# Pyridoxamine 5'-phosphate oxidase and a nanobody: notes on a modelled interface

The target is pyridoxamine 5'-phosphate oxidase; the sequence used may be a single domain of it.

Target sequence: MMRDAEKTIGNLIDKQGVSYIASISEDGFPNIKAMLPPRKRIGIKEFYFTTNTSSMRAAQYRKNPNASIYFCDKRFFRGVMLVGSMEVLEDSENKEMIWREGDTMYYPLGVTDPDYCVLKFVATSGRYYSNFKSETFEIN

Starting nanobody: DVQLQASGGGSVQAGGSLRLSCVASQNVSSFKVLGWYRQVPGSQRERVALIVGIITDYAGSVEGRFTISRDNAKNSIYLQMNNLKPEDSAVYYCRAHSGNAYWGQGTQVTVSS

The predicted pose of the binder on its target:
Amino acid sequence: MMRDAEKTIGNLIDKQGVSYIASISEDGFPNIKAMLPPRKRIGIKEFYFTTNTSSMRAAQYRKNPNASIYFCDKRFFRGVMLVGSMEVLEDSENKEMIWREGDTMYYPLGVTDPDYCVLKFVATSGRYYSNFKSETFEIN
Amino acid sequence: DVQLQASGGGSVQAGGSLRLSCVASQNVSSFKVLGWYRQVPGSQRERVALIVGIITDYAGSVEGRFTISRDNAKNSIYLQMNNLKPEDSAVYYCRAHSGNAYWGQGTQVTVSS
């Protein structure tokens, strides 16, 4: 993947106030949920989200890690879908890594809140949409 | 100094519905996070539902049955609870957050089998 394309996609992602994640329900249907932006990303390969341990999405990813994430830039009619896998992480190291000051607004018991966990998404491919065109790409 | 007044609790048979209300002393539009929590004696207070901008989020145990909403003109947040189960019995607390957390005093919901 070209460095300029990664910068373009990364910049698009960094500017969105909402992420969309897709999971697979027990009956095999895709479920889509709006989420807070990623707390951390490594290029466009790895993304870390906060979520609730007791959520339906966490349960679905534990059973089936197949996932996609989507970012939409309505201002310029652009978007990106990334396809990969989602892991639910409940250990203190990952929870502390992405914890921010003020997160008690979401998790009142703090960084050790048992209803706070981390979703780690690892991308293997994606599709970029811009100017009524789209391109598929691989992520190594 | 923000005051939150929760109401709408009561007793209902399993399968029934209740609507909880929480009136704020300030504009609810000024808070980043609005929500409902519940607590059974001897347990920690647990998240039921949140609003963060356009994002709503629910505990898995209530998703599909409960709906959180707000009415900025009435400075209120609501929790519509449908298909209630005995395990939904708890004291329900509304919460608002914008730098500091503010809690309502709670309203009791009791669901009989």
């Amino acid at each position: 993947m070209m460095r300029d394309a990664e910068k373009t996609i990364g910049n698009l992602i960094d500017k969105q106030g909402v992420s969309y994640i897709a999971s697979i329900s027990e009956d095999g249907f895709p479920n889509i949920k709006a989420m807070l932006p990623p707390r951390k990303r490594i290029g466009i390969k790895e993304f870390y989200f906060t979520t609730n341990t007791s959520s339906m999405r966490a349960a679905q990813y534990r059973k089936n890690p197949n996932a996609s994430i989507y970012f939409c830039d309505k201002r310029f009619f652009r978007g990106v879908m990334l396809v990969g896998s989602m892991e639910v992480l409940e250990d203190s190291e990952n929870k502390e890594m992405i914890w921010r000051e003020g997160d008690t607004m979401y998790y009142p018991l703090g960084v050790t809140d048992p209803d706070y966990c981390v979703l780690k998404f690892v991308a293997t491919s994606g599709r970029y949409y811009s100017n009524f065109k789209s391109e598929t790409f691989e992520i190594n | 100094d923000v005051q939150l007044q929760a109401s709408g609790g009561g007793s209902v048979q399993a399968g029934g519905s209740l609507r909880l209300s929480c009136v704020a002393s300030q504009n609810v539009s000024s808070f980043k996070v609005l929500g409902w929590y519940r607590q059974v004696p001897g347990s920690q207070r647990e998240r039921v539902a949140l609003i963060v901008g356009i994002i709503t989020d629910y505990a898995g145990s209530v998703e599909g049955r409960f709906t959180i909403s707000r009415d900025n003109a009435k400075n209120s947040i609501y929790l519509q609870m449908n298909n209630l189960k005995p395990e939904d019995s708890a004291v329900y607390y509304c919460r608002a957050h914008s730098g500091n957390a503010y809690w309502g005093q709670g309203t009791q919901v009791t669901v009989s089998s």

Every structure and every binding effect described here is computed, not measured. Numbering runs sequentially along each chain as shown, so nanobody positions may differ from standard antibody schemes.

## CDR2 and CDR3: positions 55, 58 and 97

Round 1 introduces two CDR2 mutations together, I55V and Y58N. Predicted binding is reduced, and the starting design remains the working design. In it, I55 packs against the target's A34, M35 and L36, while Y58 has no steady target contact. The variant has no reliably modelled placement, so its new contacts can't be read. Valine is smaller than isoleucine and may fill this nonpolar site less well, but the pair can't be separated.

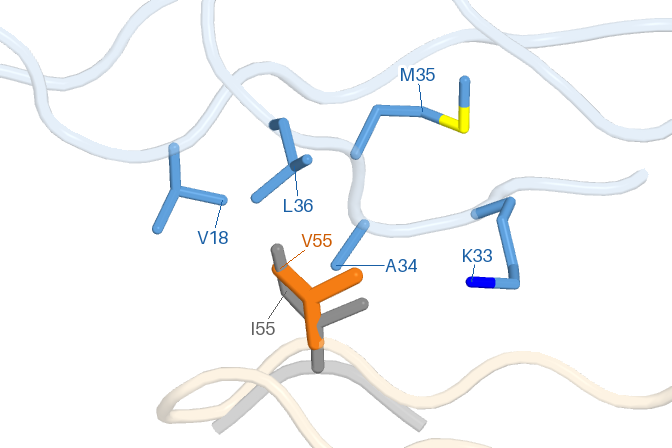
Close-up of I55V with the old side chain in gray, the new one in orange and target residues, including A34, M35 and L36, in blue. Here and below, any dashes link polar atoms that lie close in one sampled model; a bond that most other predictions lack is treated as absent in the text.

Round 2 combines Y58D in CDR2 with H97I in CDR3. The modelled interface deteriorates, and neither mutation is kept. H97 sits against the target's M105 in the working design; Y58 still touches nothing steadily. Again the variant's placement is too uncertain to interpret. Isoleucine should be chemically compatible with a methionine, so the contacts leave this result unexplained.

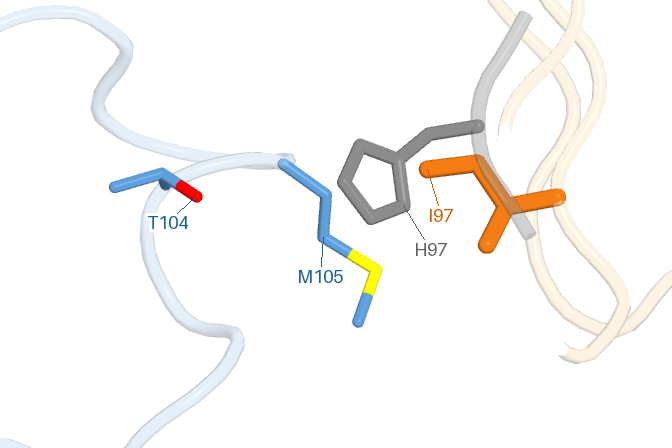
Close-up of H97I, with the target's T104 and M105.

## The end of CDR2: position 59

Round 3 makes one mutation, A59L. The modelled interface improves, and L59 is carried forward. A59 only grazes the target's S54; L59 grazes S54 and D115. Around it, the binder's R47 gives up its packing on N52, its hydrogen bond to S54 and its salt bridge with D115, but gains a hydrogen bond to the backbone of Y106. I54 also now packs on the target's A34. Leucine's larger nonpolar surface may help, though these mixed changes don't fully account for the gain.

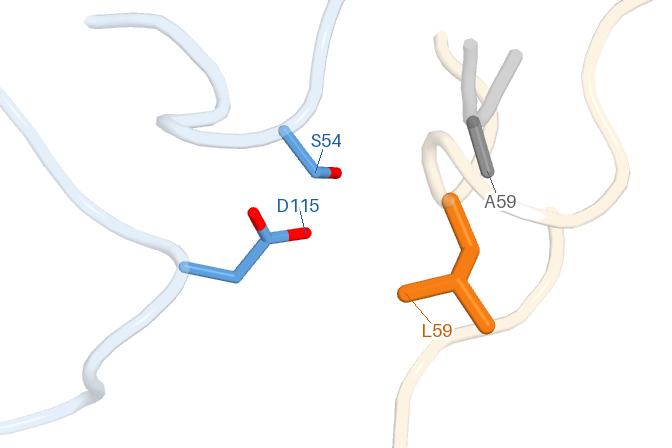
Close-up of A59L, with the target's S54 and D115.

## The middle of CDR2: positions 52 and 54

Round 4 tests V52Y. It is predicted to stabilize the complex by a large margin, and Y52 joins L59 in the working design. V52 packs on the target's Y106 alone, whereas Y52 reaches both L36 and Y106. Nearby, the binder's L50 now packs on Y106, and R47 recovers its packing on N52 and its salt bridge with D115, while losing a hydrogen bond to N52. A likely reason for the gain is that the larger aromatic side chain covers more nonpolar surface.

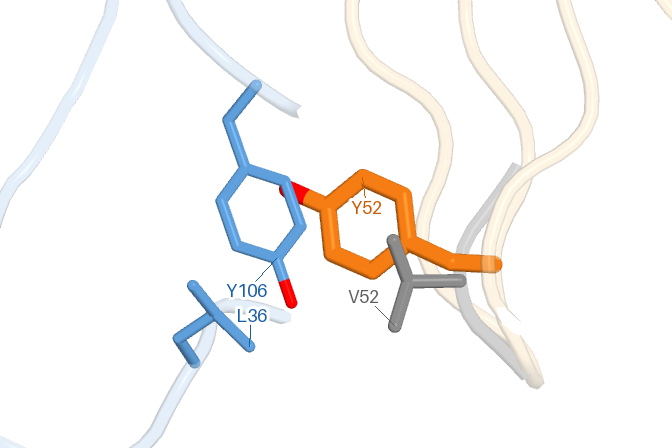
Close-up of V52Y, with the target's L36 and Y106.

Round 5 trims a neighboring side chain with I54V. Predicted binding is essentially unchanged, so I54 stays. I54 packs on the target's V18, Y20 and A34; V54 retains only V18. The lost contacts have no visible cost in the prediction, which suggests that a compact, branched aliphatic side chain is enough here.

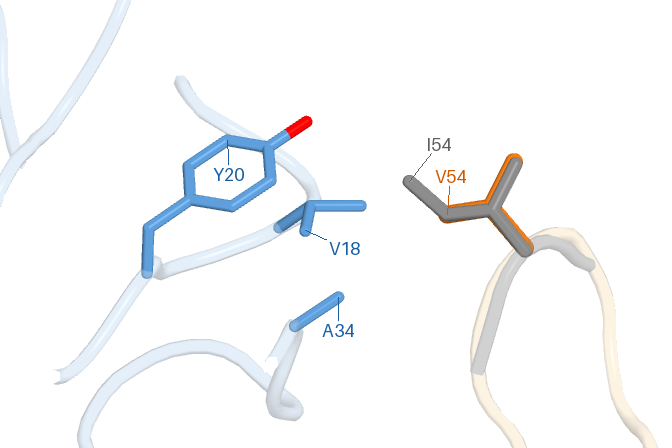
Close-up of I54V, with the target's V18, Y20 and A34.

## CDR2 and CDR3 together: positions 59 and 97

Round 6 pairs L59K with H97F. Together they are predicted to destabilize the complex, and both are dropped. L59 lightly touches the target's N52, S54 and D115; K59 keeps only the light touches on S54 and D115. F97 still packs on M105, as H97 does. Elsewhere, R47 loses its packing on N52, and the backbone of Y58 loses a hydrogen bond to N52. Lysine's positive charge might be expected to suit D115, but no salt bridge appears in the model. Which mutation does the harm is unresolved.

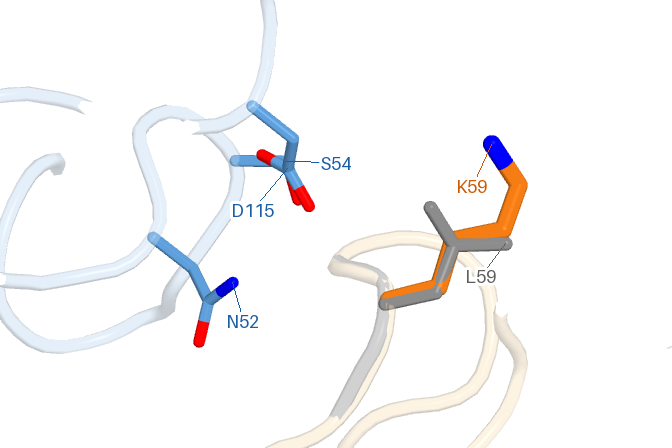
Close-up of L59K, with the target's N52, S54 and D115.

## The CDR2 contacts with V18, Y20 and A34

Round 7 returns to position 54 with I54F. Predicted binding is reduced, and I54 is retained. The isoleucine's contacts with the target's V18, Y20 and A34 all disappear, and F54 makes no steady contact in their place. The bulkier aromatic ring appears to be poorly accommodated here, even though it is nonpolar.

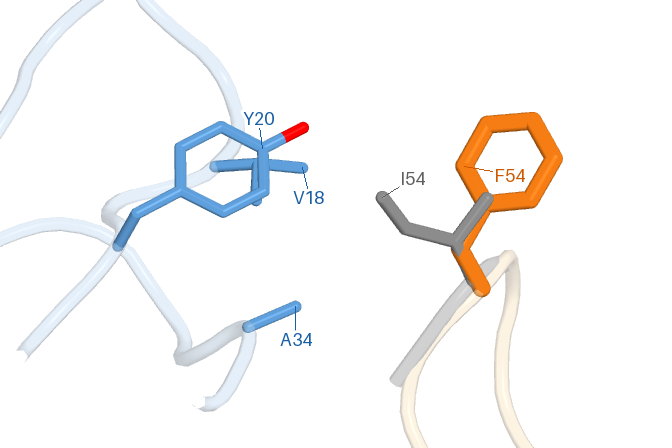
Close-up of I54F, with the target's V18, Y20 and A34.

## The CDR2 contacts with Y106 and K33

Round 8 changes two CDR2 contact residues at once, Y52P and D57L. The modelled interface deteriorates severely, and the working design is unchanged. Before the change, Y52 packs on the target's L36 and Y106, and D57 forms a salt bridge with K33. The variant's placement isn't dependable enough to show what replaces them. Leucine carries no charge to pair with K33, and proline lacks tyrosine's aromatic ring; either loss could contribute.

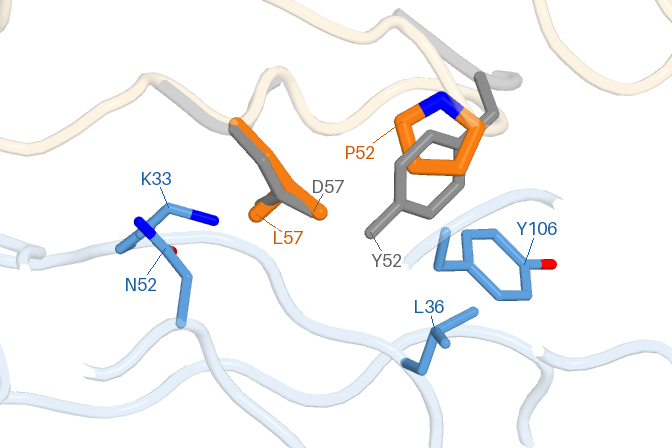
Close-up of D57L and Y52P, the variant laid onto the earlier design's pose, with the target's K33, L36, N52 and Y106.

## CDR3 positions 98 and 100

Round 9 makes the CDR3 mutation S98A. Predicted binding holds level, and S98 stays. Neither serine nor alanine has a steady target contact here, so the removal of a small polar group plausibly matters little.

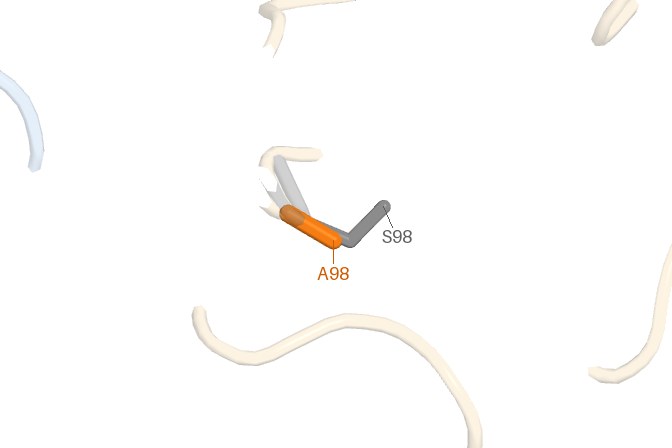
Close-up of S98A, where no target residue is close enough to be drawn.

Round 10 tries N100D, also in CDR3. The modelled interface is neither better nor worse to any clear degree, and N100 is kept. Both side chains lack a steady target contact. The added negative charge therefore seems to have no close partner, favorable or unfavorable.

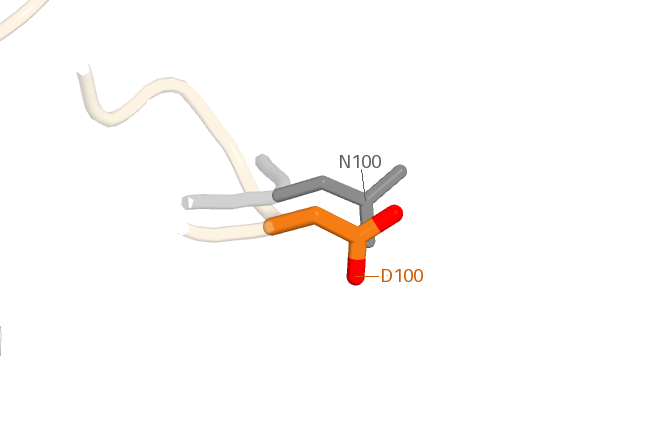
Close-up of N100D, where no target residue is close enough to be drawn.

## CDR2 beside V18 and the A34–L36 strand

Round 11 places the largest aromatic side chain at position 54, with I54W. Predicted binding is greatly reduced, and I54 remains. W54 still packs on the target's V18 but loses Y20 and A34, while G60 gains a backbone-to-backbone hydrogen bond with S54. V54 showed the same V18 contact without a penalty, so the lost contacts alone don't explain this result; tryptophan's bulk is the likelier problem.

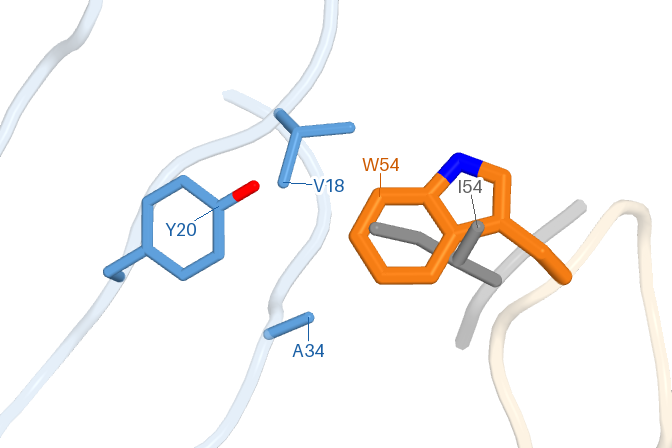
Close-up of I54W, with the target's V18, Y20 and A34.

Round 12 makes I55Y alone. It is predicted to destabilize the complex strongly, and I55 is retained. The isoleucine packs on the target's A34, M35 and L36; no trustworthy placement emerges for the tyrosine variant. Tyrosine is both larger and more polar, and either property may fit this nonpolar contact poorly.

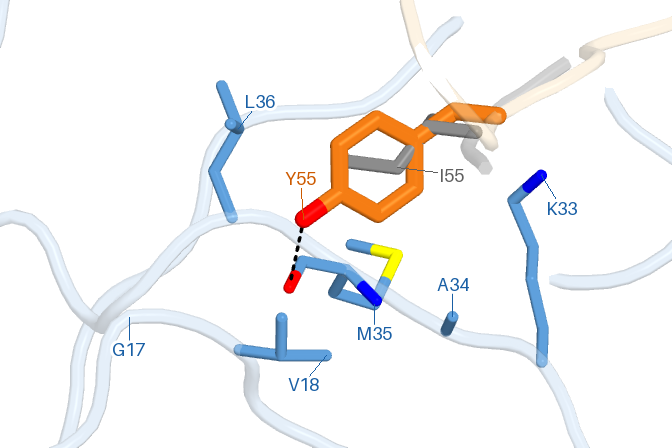
Close-up of I55Y, with the target's G17, V18, K33, A34, M35 and L36.

## CDR3 beside M105

Round 13 combines H97A with N100D. The modelled interface improves, and both mutations enter the working design beside L59 and Y52. A97 still packs on the target's M105, and D100 still has no steady contact. R95 gains a hydrogen bond to the backbone of T104 and packing on P108, while I54 loses A34 and E63 loses a hydrogen bond to the backbone of M56. Since N100D alone made no clear difference on this same background, H97A probably carries the gain. A small side chain seems to suffice beside M105.

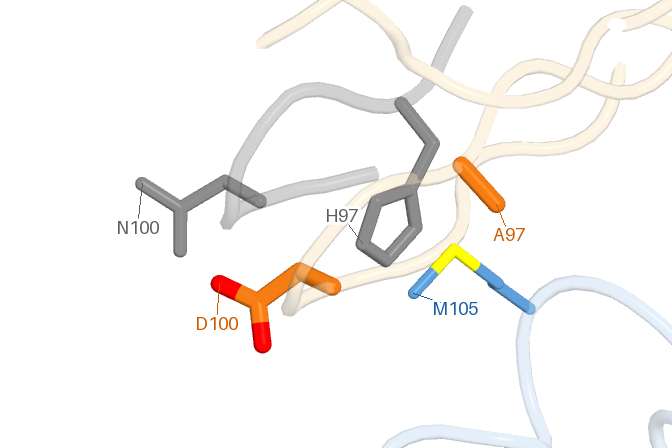
Close-up of H97A and N100D, with the target's M105.

## CDR2 beside L36 and Y106

Round 14 puts the original valine back at position 52, as Y52V. Predicted binding drops sharply, and Y52 stays. V52 keeps packing on the target's Y106 but loses L36. L50 also loses Y106, and R47 exchanges its hydrogen bond to the Y106 backbone and its packing on Y107 for a hydrogen bond to S54. This mirrors the earlier gain from V52Y and again suggests that the larger aromatic side chain matters.

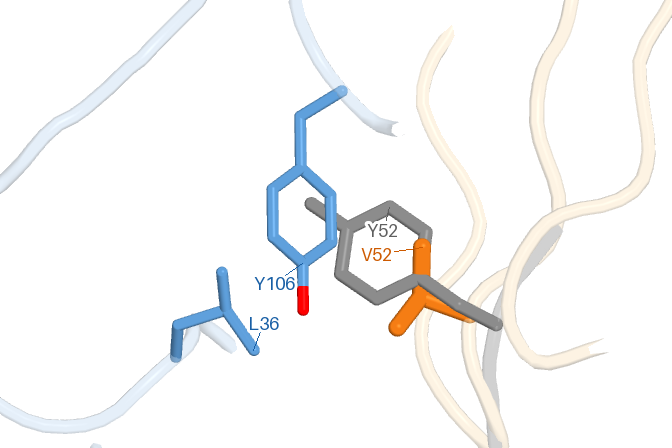
Close-up of Y52V, with the target's L36 and Y106.

Round 15 joins Y52F to I55W. The pair is predicted to destabilize the complex by a wide margin, and neither is adopted. Y52 packs on L36 and Y106, and I55 on A34, M35 and L36, but the variant has no dependable placement to compare. Phenylalanine keeps an aromatic ring and loses the hydroxyl; tryptophan adds considerable bulk at 55. The latter is a plausible cause, but the pair doesn't isolate it.

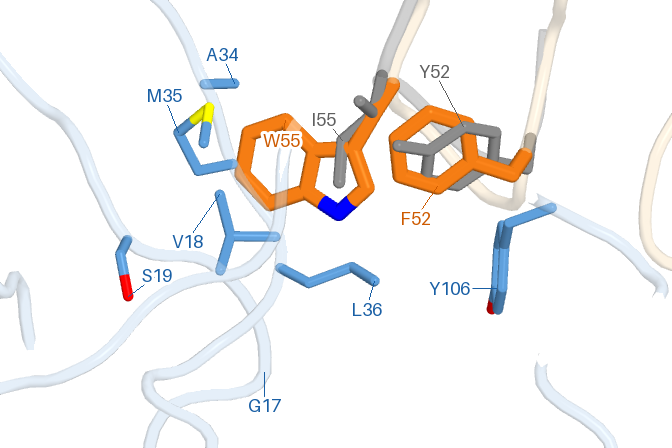
Close-up of I55W and Y52F, the variant laid onto the earlier design's pose, with target residues including A34, M35, L36 and Y106.

## The assembled interface

The best design overall is the one from round 13, carrying V52Y, A59L, H97A and N100D. Its predicted binding is far better than that of the starting nanobody, and its interface is modelled with confidence.

Final nanobody: DVQLQASGGGSVQAGGSLRLSCVASQNVSSFKVLGWYRQVPGSQRERVALIYGIITDYLGSVEGRFTISRDNAKNSIYLQMNNLKPEDSAVYYCRAASGDAYWGQGTQVTVSS

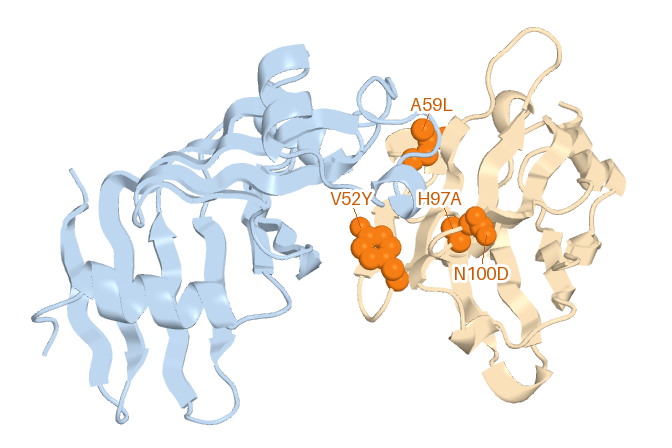
The whole final complex, with the target in pale blue, the binder in pale orange and the side chains that differ from the start as orange spheres.

## What this target wants from a binder

The predictions favor a mostly nonpolar CDR2 surface framed by charged contacts. Position 52 wants tyrosine, to cover the target's L36 and Y106: valine is much poorer whichever way the exchange is made, while proline and phenylalanine were tested only in losing pairs. Position 54 wants a compact aliphatic residue near V18; isoleucine and valine perform alike, and phenylalanine and tryptophan do worse. At 55, isoleucine suits A34, M35 and L36. Tyrosine is clearly unfavorable there, and the cases against valine and tryptophan are less certain because each came with another mutation.

Leucine is favored over alanine at 59, while lysine's effect remains entangled with that of H97F. At 97, a small alanine beside M105 looks best, though its support rests partly on the neutral result for N100D alone. Positions 98 and 100 tolerate the changes tried and offer little predicted leverage.

Charge pairing also deserves care. In the final model, R47 pairs with D115, D57 with K33, and E63 with R57, while R95 bonds to the backbone of T104 and M105. Keeping these is sensible, but R47, E63 and R95 were never mutated, and D57 was changed only alongside Y52. The main things to avoid are bulky aromatics at 54, tyrosine at 55 and the loss of tyrosine at 52.